# Mutating a minibinder against 2'-deoxynucleoside 5'-phosphate N-hydrolase 1

The starting design is a 63-residue minibinder that rests its second and third helices against the target, 2'-deoxynucleoside 5'-phosphate N-hydrolase 1.

Target: MEAAGTRGEQGQRSAQGRALYFCSSIRGGREDQALYARIVSQLRRFGVVLTEHVAAAGLSAHGEGPPRSDRFIHDRDMVWLQQADVVVAEVTQPSLGVGYELGRAVALNKPVLCLFRPQSGRVLSAMIRGAEDGSRFQVWDYDEGQLEALLNQYFEAGDSEQGSAARDQGPV

Starting design: PFFDFDGLSDEEFEALMEEVMEMFESGEISEEELVELQQFMTASQLQIFFRVWKRRRRERAAQ

Computed backbone of the complex, before any changes:
Amino acid sequence: MEAAGTRGEQGQRSAQGRALYFCSSIRGGREDQALYARIVSQLRRFGVVLTEHVAAAGLSAHGEGPPRSDRFIHDRDMVWLQQADVVVAEVTQPSLGVGYELGRAVALNKPVLCLFRPQSGRVLSAMIRGAEDGSRFQVWDYDEGQLEALLNQYFEAGDSEQGSAARDQGPV
Amino acid sequence: PFFDFDGLSDEEFEALMEEVMEMFESGEISEEELVELQQFMTASQLQIFFRVWKRRRRERAAQ
């Protein structure tokens, strides 16, 4: 009998993954869109990303597909947010939409990771930075070169059974 | 696979989502395809979809 190697668990990761809600500004330039696509790509290692449309260059005004009312978009995104296991936000570019989504996420008691780039020259809103508690609402400053390592650190620490068990408040 | 869910009753849609989730769990549908399908769902259909997904996730975790 051969001991099972480390190969046996890779086939179930995506089927067992979390639902992830990613939000970012729609007003960023092409460089921001490439960054958001890269974030979504990295997040897929840890779960199913529900809100990938910005990273996939889903253009609301000129995109192909059926027209969507503001009501439809809002209601769909709120269902995604309600169902998410983790909310991740890139908060460098100011956005009313991201601020709204983060407020709703806090009210729903979701774990939140905010990603901010100090090299942008921007100052993050006190409403976001001041919400940091080191636990359920985290604000991490990063450079683009640190992205993969940062996400590994966040999700692998959260994926340890010790950390995850602390978040289970009620009976299942 | 067609992305027109508009003519389905809630019961028909739920049954279809059971099949979709089986295909996702077997690897026949990728994560990208699963997310793409959601863009064609109403909010109420999406709630049904997540009810199915989370129930099946709980059942797998219990095994």

Helix 3 lays Leu46, Phe50 and Trp53 across a largely hydrophobic patch that includes target Val48, Leu50, Val79 and Trp80. Helix 2 adds hydrogen bonds and a salt bridge from Glu32 to target Arg44. Residues belong to the binder unless marked as the target's.

All structures and binding changes here are computed predictions, not measurements.

## Mutant 1: glutamine in place of Phe50

Phe50 nestles against target Leu50, Trp80 and Gln83. Does glutamine compromise recognition?

Result: Yes, predicted recognition is severely compromised. No reliable pose emerges, probably because a polar amide replaces the ring's hydrophobic packing poorly.

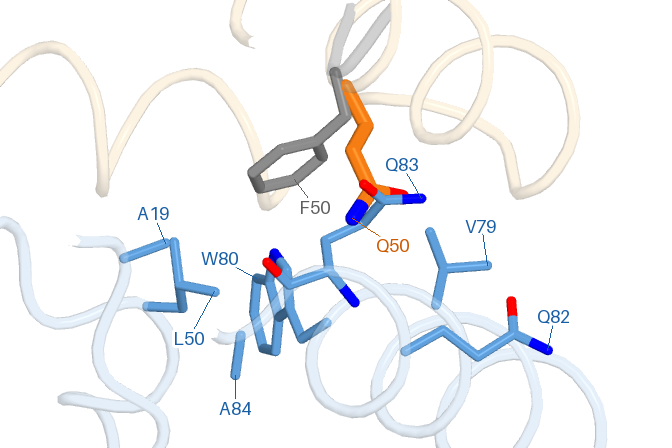
Glutamine (orange) in place of Phe50 (gray), overlaid on the earlier pose, with target Leu50, Trp80 and Gln83 (blue). Dashes in these pictures mark polar contacts in a single prediction; the description keeps to bonds found in a majority of the models.

## Mutant 2: methionine in place of Leu46

Leu46 touches target Val79 and Trp80. Is binding preserved, improved or reduced with methionine?

Result: Greatly reduced in the prediction, with no dependable pose. Both residues are hydrophobic, so leucine's branched shape likely matters.

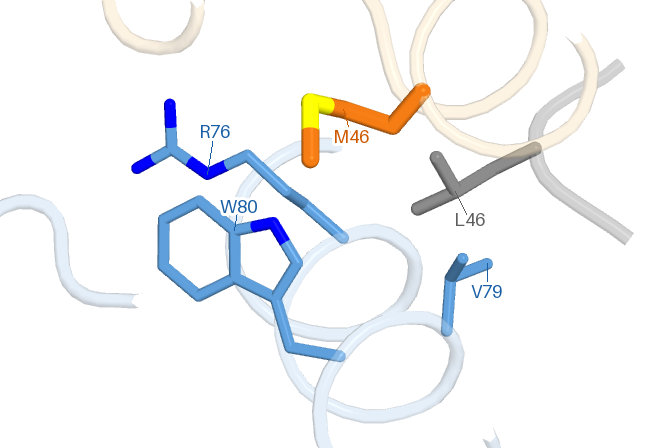
Methionine in place of Leu46, with target Val79 and Trp80.

## Mutant 3: isoleucine in place of Phe40, methionine in place of Leu46, tyrosine in place of Gln47

Phe40 meets target Pro66, while Gln47 joins Leu46 against target Val79. Does this mutant hold on more tightly?

Result: Seemingly not; its modelled grip loosens sharply, and its placement is uncertain. Met46, damaging alone, could account for this.

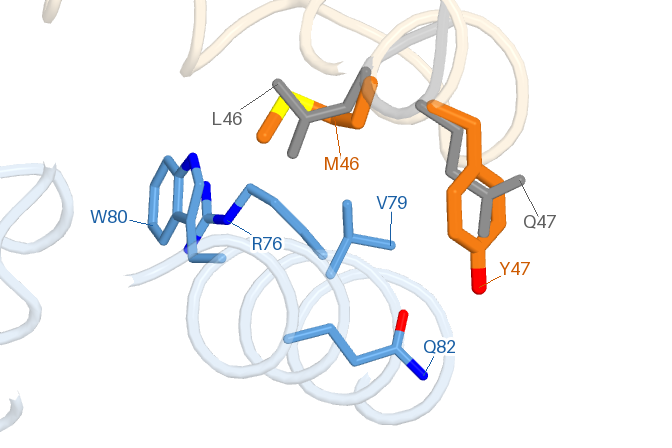
The new Met46 and Tyr47 on the earlier pose, with target Val79 and Trp80.

## Mutant 4: leucine in place of Lys54

Lys54, on helix 3, hydrogen-bonds to the side chain and backbone of target Gln83. Would leucine be preferred?

Result: No, the baseline, still the starting design, is predicted to bind far better. The mutant finds no clear pose, plausibly because leucine's side chain cannot hydrogen-bond.

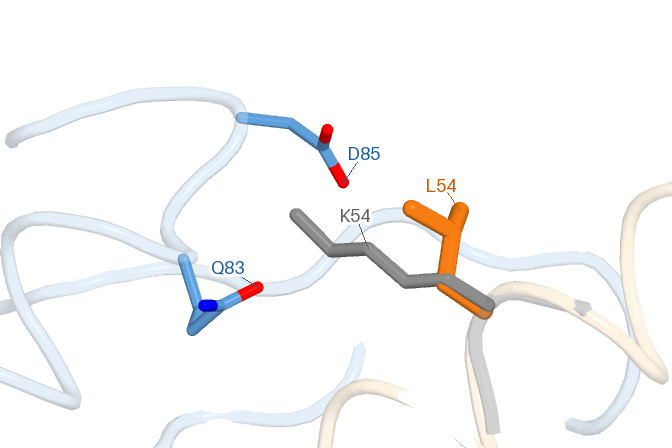
Leucine in place of Lys54 on the earlier pose, with target Gln83 and Asp85.

## Mutant 5: glutamine in place of Ala43, phenylalanine in place of Leu46, leucine in place of Phe50

Ala43, on helix 3, touches target Asp75; the other two flank target Trp80. Do these mutations compromise recognition?

Result: Yes, computed recognition suffers badly, leaving no trustworthy pose. Exchanging ring and branched chain may spoil the fit, though Gln43 could contribute.

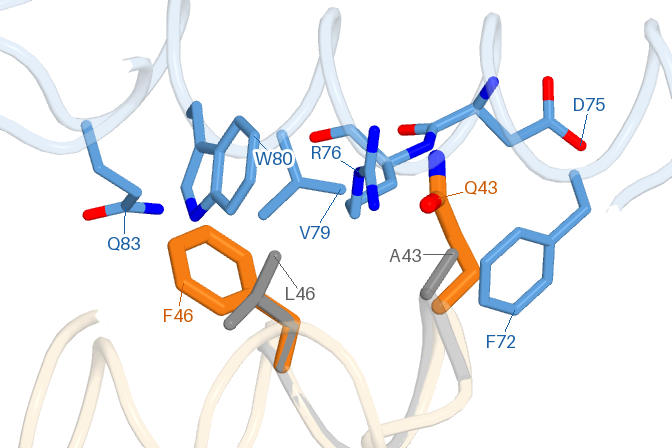
The new Gln43 and Phe46 on the earlier pose, with target Asp75 and Trp80.

## Mutant 6: leucine in place of Met41

Met41, in the loop between helices 2 and 3, only grazes target Phe72. Is binding preserved, improved or reduced?

Result: Predicted binding is greatly improved, and this becomes the baseline. Leu41 merely brushes target Phe72 and Arg76, but the binder shifts. Glu36 meets target His53 and Gln38 settles against target Trp80, while Glu32 leaves target Arg44 for the vicinity of target Glu52 and Lys54 loses its backbone bond. Leucine's own contacts do not explain the gain; it may help position the helices.

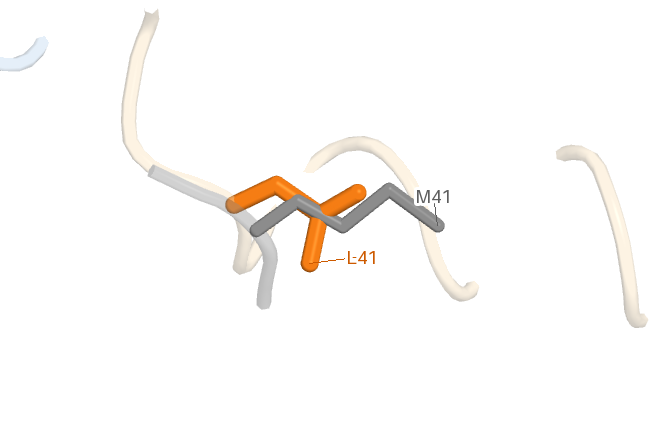
Leucine in place of Met41, with no target residue close enough to draw.

## Mutant 7: isoleucine in place of Ala43

Ala43 still rests on target Asp75. Does the isoleucine mutant hold on more tightly?

Result: Seemingly not; its predicted grip stays similar, so alanine remains. Ile43 also reaches target Phe72 and Arg76, but the shifted pose trades contacts along helix 2, perhaps cancelling any benefit.

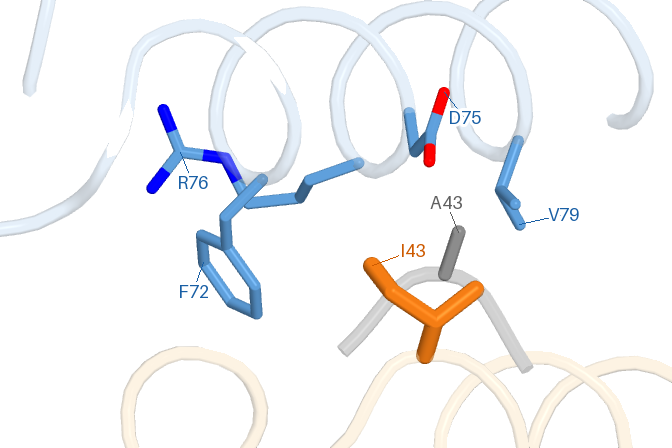
Isoleucine in place of Ala43, with target Phe72, Asp75 and Arg76.

## Mutant 8: threonine in place of Glu36, phenylalanine in place of Gln47, leucine in place of Trp53

Glu36 contacts target His53 and Gln47 target Val79; Trp53 now lacks a steady partner. Would this mutant be preferred?

Result: No, the baseline is expected to bind far better. Thr36 hydrogen-bonds to the backbone of target Ala56, Phe47 keeps target Val79, and Leu53 stays unengaged. The pose shifts and Phe40 loses target Arg68, but these contacts reveal no clear cause.

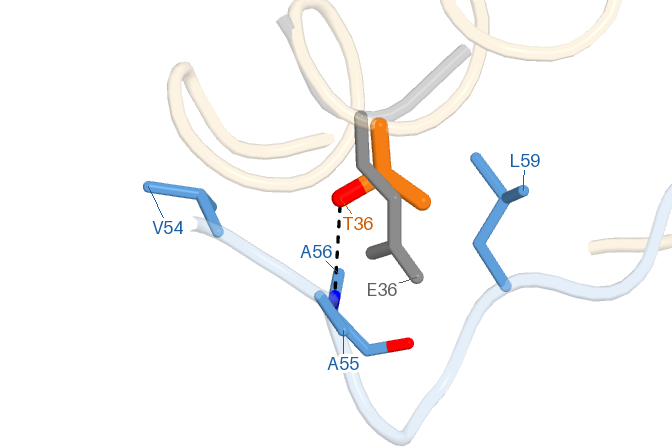
Threonine in place of Glu36, with target Ala56 and the old binder overlaid on the new pose.

## Mutant 9: tyrosine in place of both Gln39 and Phe40, phenylalanine in place of Trp53

Gln39's backbone hydrogen-bonds to target Arg76, Phe40 leans on target Arg68, and Trp53 has no lasting contact. Do these mutations compromise recognition?

Result: Yes, modelled recognition falls steeply. Tyr39 bonds to the backbone of target Thr51 and touches target Leu59, Arg68, Arg76 and Trp80. Tyr40 meets target Pro66, and Phe53 remains unengaged. The added bulk may force a poorer pose despite the extra contacts.

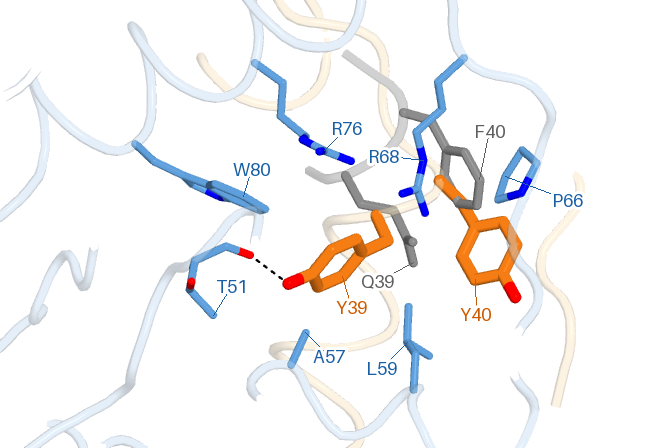
Tyrosines in place of Gln39 and Phe40, with target Thr51, Pro66 and Trp80.

## Mutant 10: phenylalanine in place of Glu31, tryptophan in place of Gln38, phenylalanine in place of Arg57

Glu31 touches target Val48. Gln38 hydrogen-bonds to target Trp80, and Arg57 to the backbone of target Gln16. Is binding preserved, improved or reduced?

Result: Computed binding is sharply reduced, with no convincing pose. Lost hydrogen bonds or crowding by the rings could be responsible.

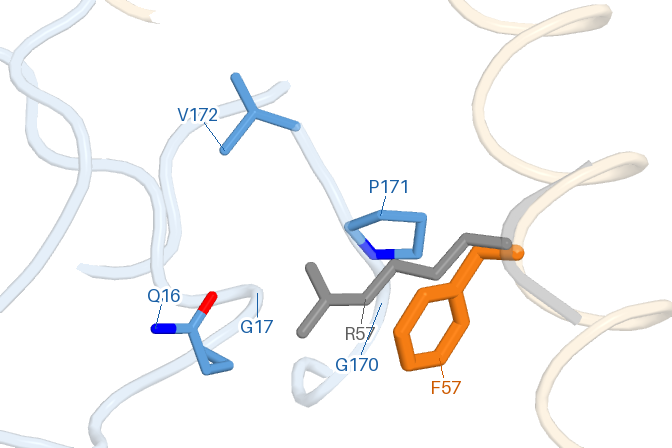
Phenylalanine in place of Arg57 on the earlier pose, with target Gln16 and Gly17.

## Mutant 11: tryptophan in place of Phe50

Phe50 still lies against target Leu50, Trp80 and Gln83. Does a larger ring hold on more tightly?

Result: Seemingly not; the predicted grip loosens greatly. In a shifted pose, Trp50 gains target Ala19 but loses target Trp80, suggesting that ring size matters alongside hydrophobicity.

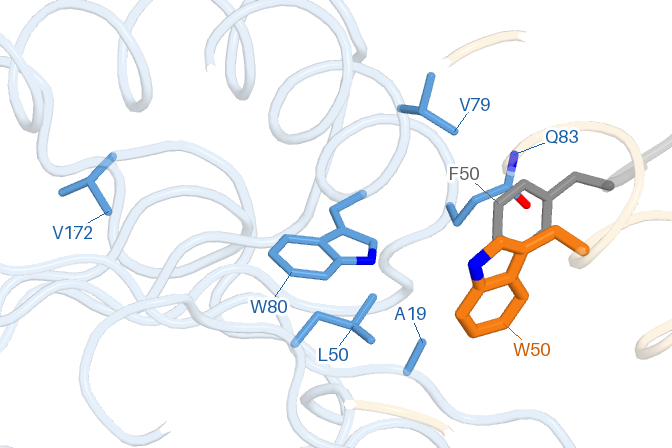
Tryptophan in place of Phe50, with target Ala19, Leu50 and Trp80.

## Mutant 12: histidine in place of both Gln47 and Phe50, tyrosine in place of Trp53

Gln47 touches target Val79, Phe50 covers the hydrophobic patch, and Trp53 lacks a regular partner. Would this mutant be preferred?

Result: No, the baseline binds far better in the prediction. The mutant's pose is unresolved. The smaller, more polar His50 is a likely cause, though untested alone.

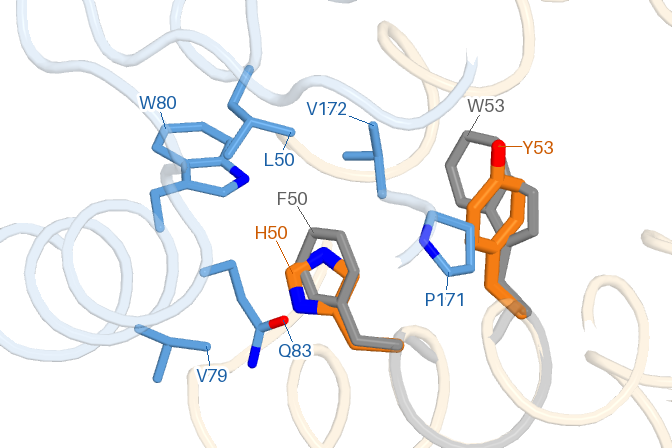
The new His50 and Tyr53 on the earlier pose, with target Leu50 and Trp80.

## Mutant 13: methionine in place of Leu41, isoleucine in place of both Ala43 and Phe50

Leu41 skims target Phe72 and Arg76, Ala43 meets target Asp75, and Phe50 abuts target Trp80. Do these mutations compromise recognition?

Result: Yes, predicted recognition is far poorer, without a settled pose. Ile43 alone is tolerated, so suspicion falls on losing Phe50, Leu41 or both.

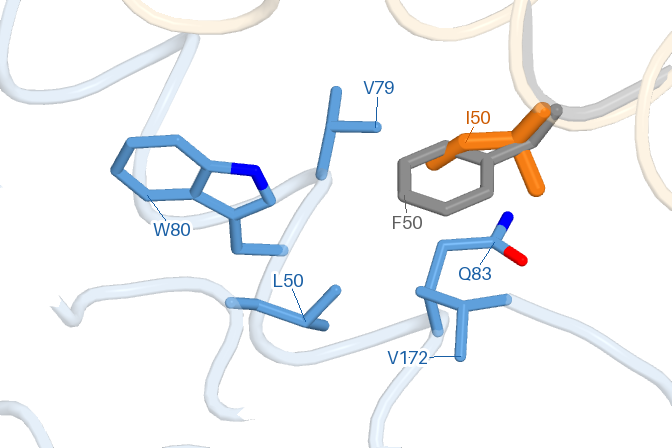
Isoleucine in place of Phe50 on the earlier pose, with target Leu50 and Trp80.

## Mutant 14: tyrosine in place of Trp53

Trp53 makes no consistent target contact in this baseline. Is binding preserved, improved or reduced with tyrosine?

Result: Preserved, as modelled, and tryptophan stays. Phe40 loses target Arg68, but Tyr53 is as unengaged as its predecessor, which may explain the tolerance.

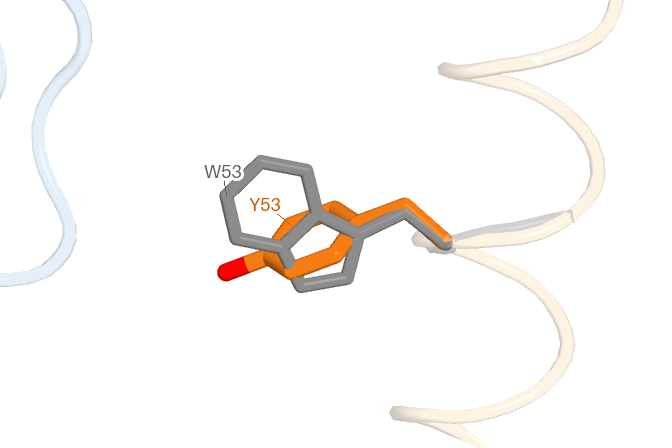
Tyrosine in place of Trp53, with the old binder overlaid on the new pose and no target residue close enough to draw.

## Mutant 15: proline in place of Glu31, glutamine in place of Glu32, isoleucine in place of Gln39

Along helix 2, Glu31 touches target Val48, Glu32 sits near the similarly charged target Glu52, and Gln39's backbone bonds to target Arg76. Does this mutant hold on more tightly?

Result: Seemingly yes; predicted binding improves, making this the baseline. Pro31 and Gln32 touch the target only lightly, while Ile39 keeps the backbone bond and presses against target Arg68. As the pose shifts, Leu46 gains target Arg76, Trp53 regains target Ala19 and Lys54 recovers its backbone bond, though Glu36 leaves target His53. Less repulsion and better packing may both help, but no single mutation can be credited.

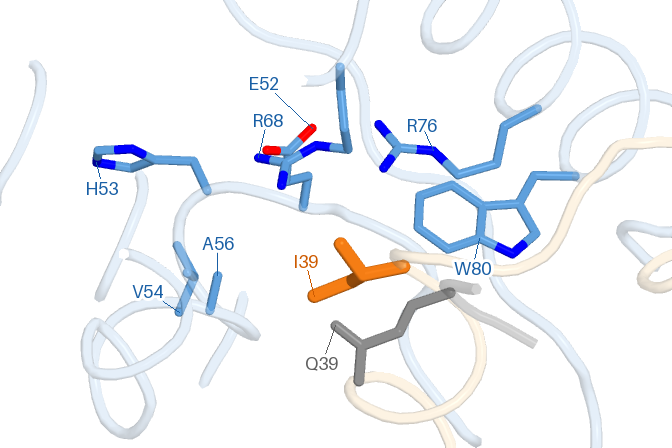
Isoleucine in place of Gln39, with target Arg68, Arg76 and Trp80.

## Mutant 16: isoleucine in place of Phe24, alanine in place of Ile39, phenylalanine in place of Leu46

Phe24, on helix 1, touches target Val48. Ile39 meets target Arg68, and Leu46 spans target Arg76, Val79 and Trp80. Would this mutant be preferred?

Result: No, the baseline is expected to bind far better. No reliable pose appears; the smaller residues may leave gaps while Phe46 crowds its site.

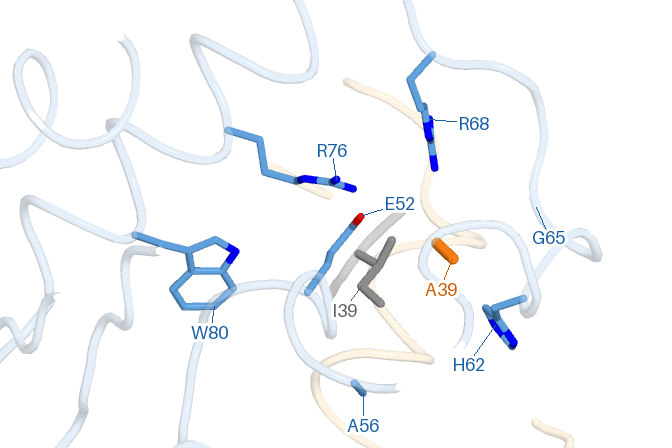
Alanine in place of Ile39, with target Arg68, Arg76 and Trp80.

## The final design and what this target wants

Mutant 15 is the best overall, carrying Pro31, Gln32, Ile39 and the earlier Leu41. Its interface is confidently modelled, and it is predicted to bind far better than the start.

Final design: PFFDFDGLSDEEFEALMEEVMEMFESGEISPQELVELQIFLTASQLQIFFRVWKRRRRERAAQ

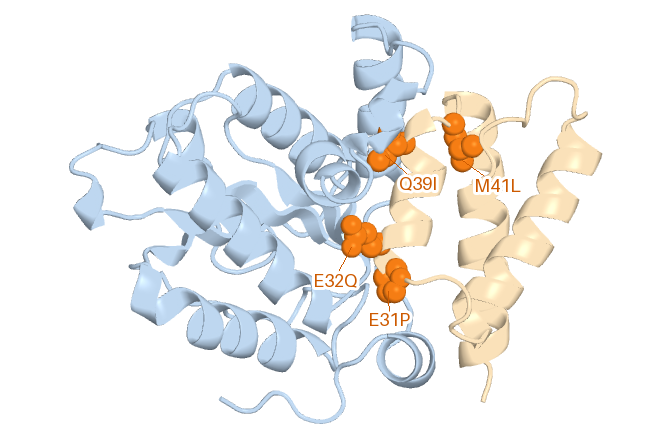
The final complex, with the target pale blue, the binder pale orange and the mutated side chains as orange spheres.

The predictions favor closely fitted hydrophobic side chains around target Trp80: leucine at binder position 46 and phenylalanine at 50. Polar partners border them, with Gln38 bonding to target Trp80, Lys54 to target Gln83, and Arg57 pairing with target Asp85. They also favor leucine at loop position 41 and, as a set, Pro31, neutral Gln32 and Ile39. Isoleucine at 43 and tyrosine at 53 are tolerated without benefit where tested alone.

They argue against polar or larger residues at 50, methionine at 46 and leucine at 54. Every combination that introduces several aromatic side chains also fares far worse in prediction, suggesting that fit matters more than bulk.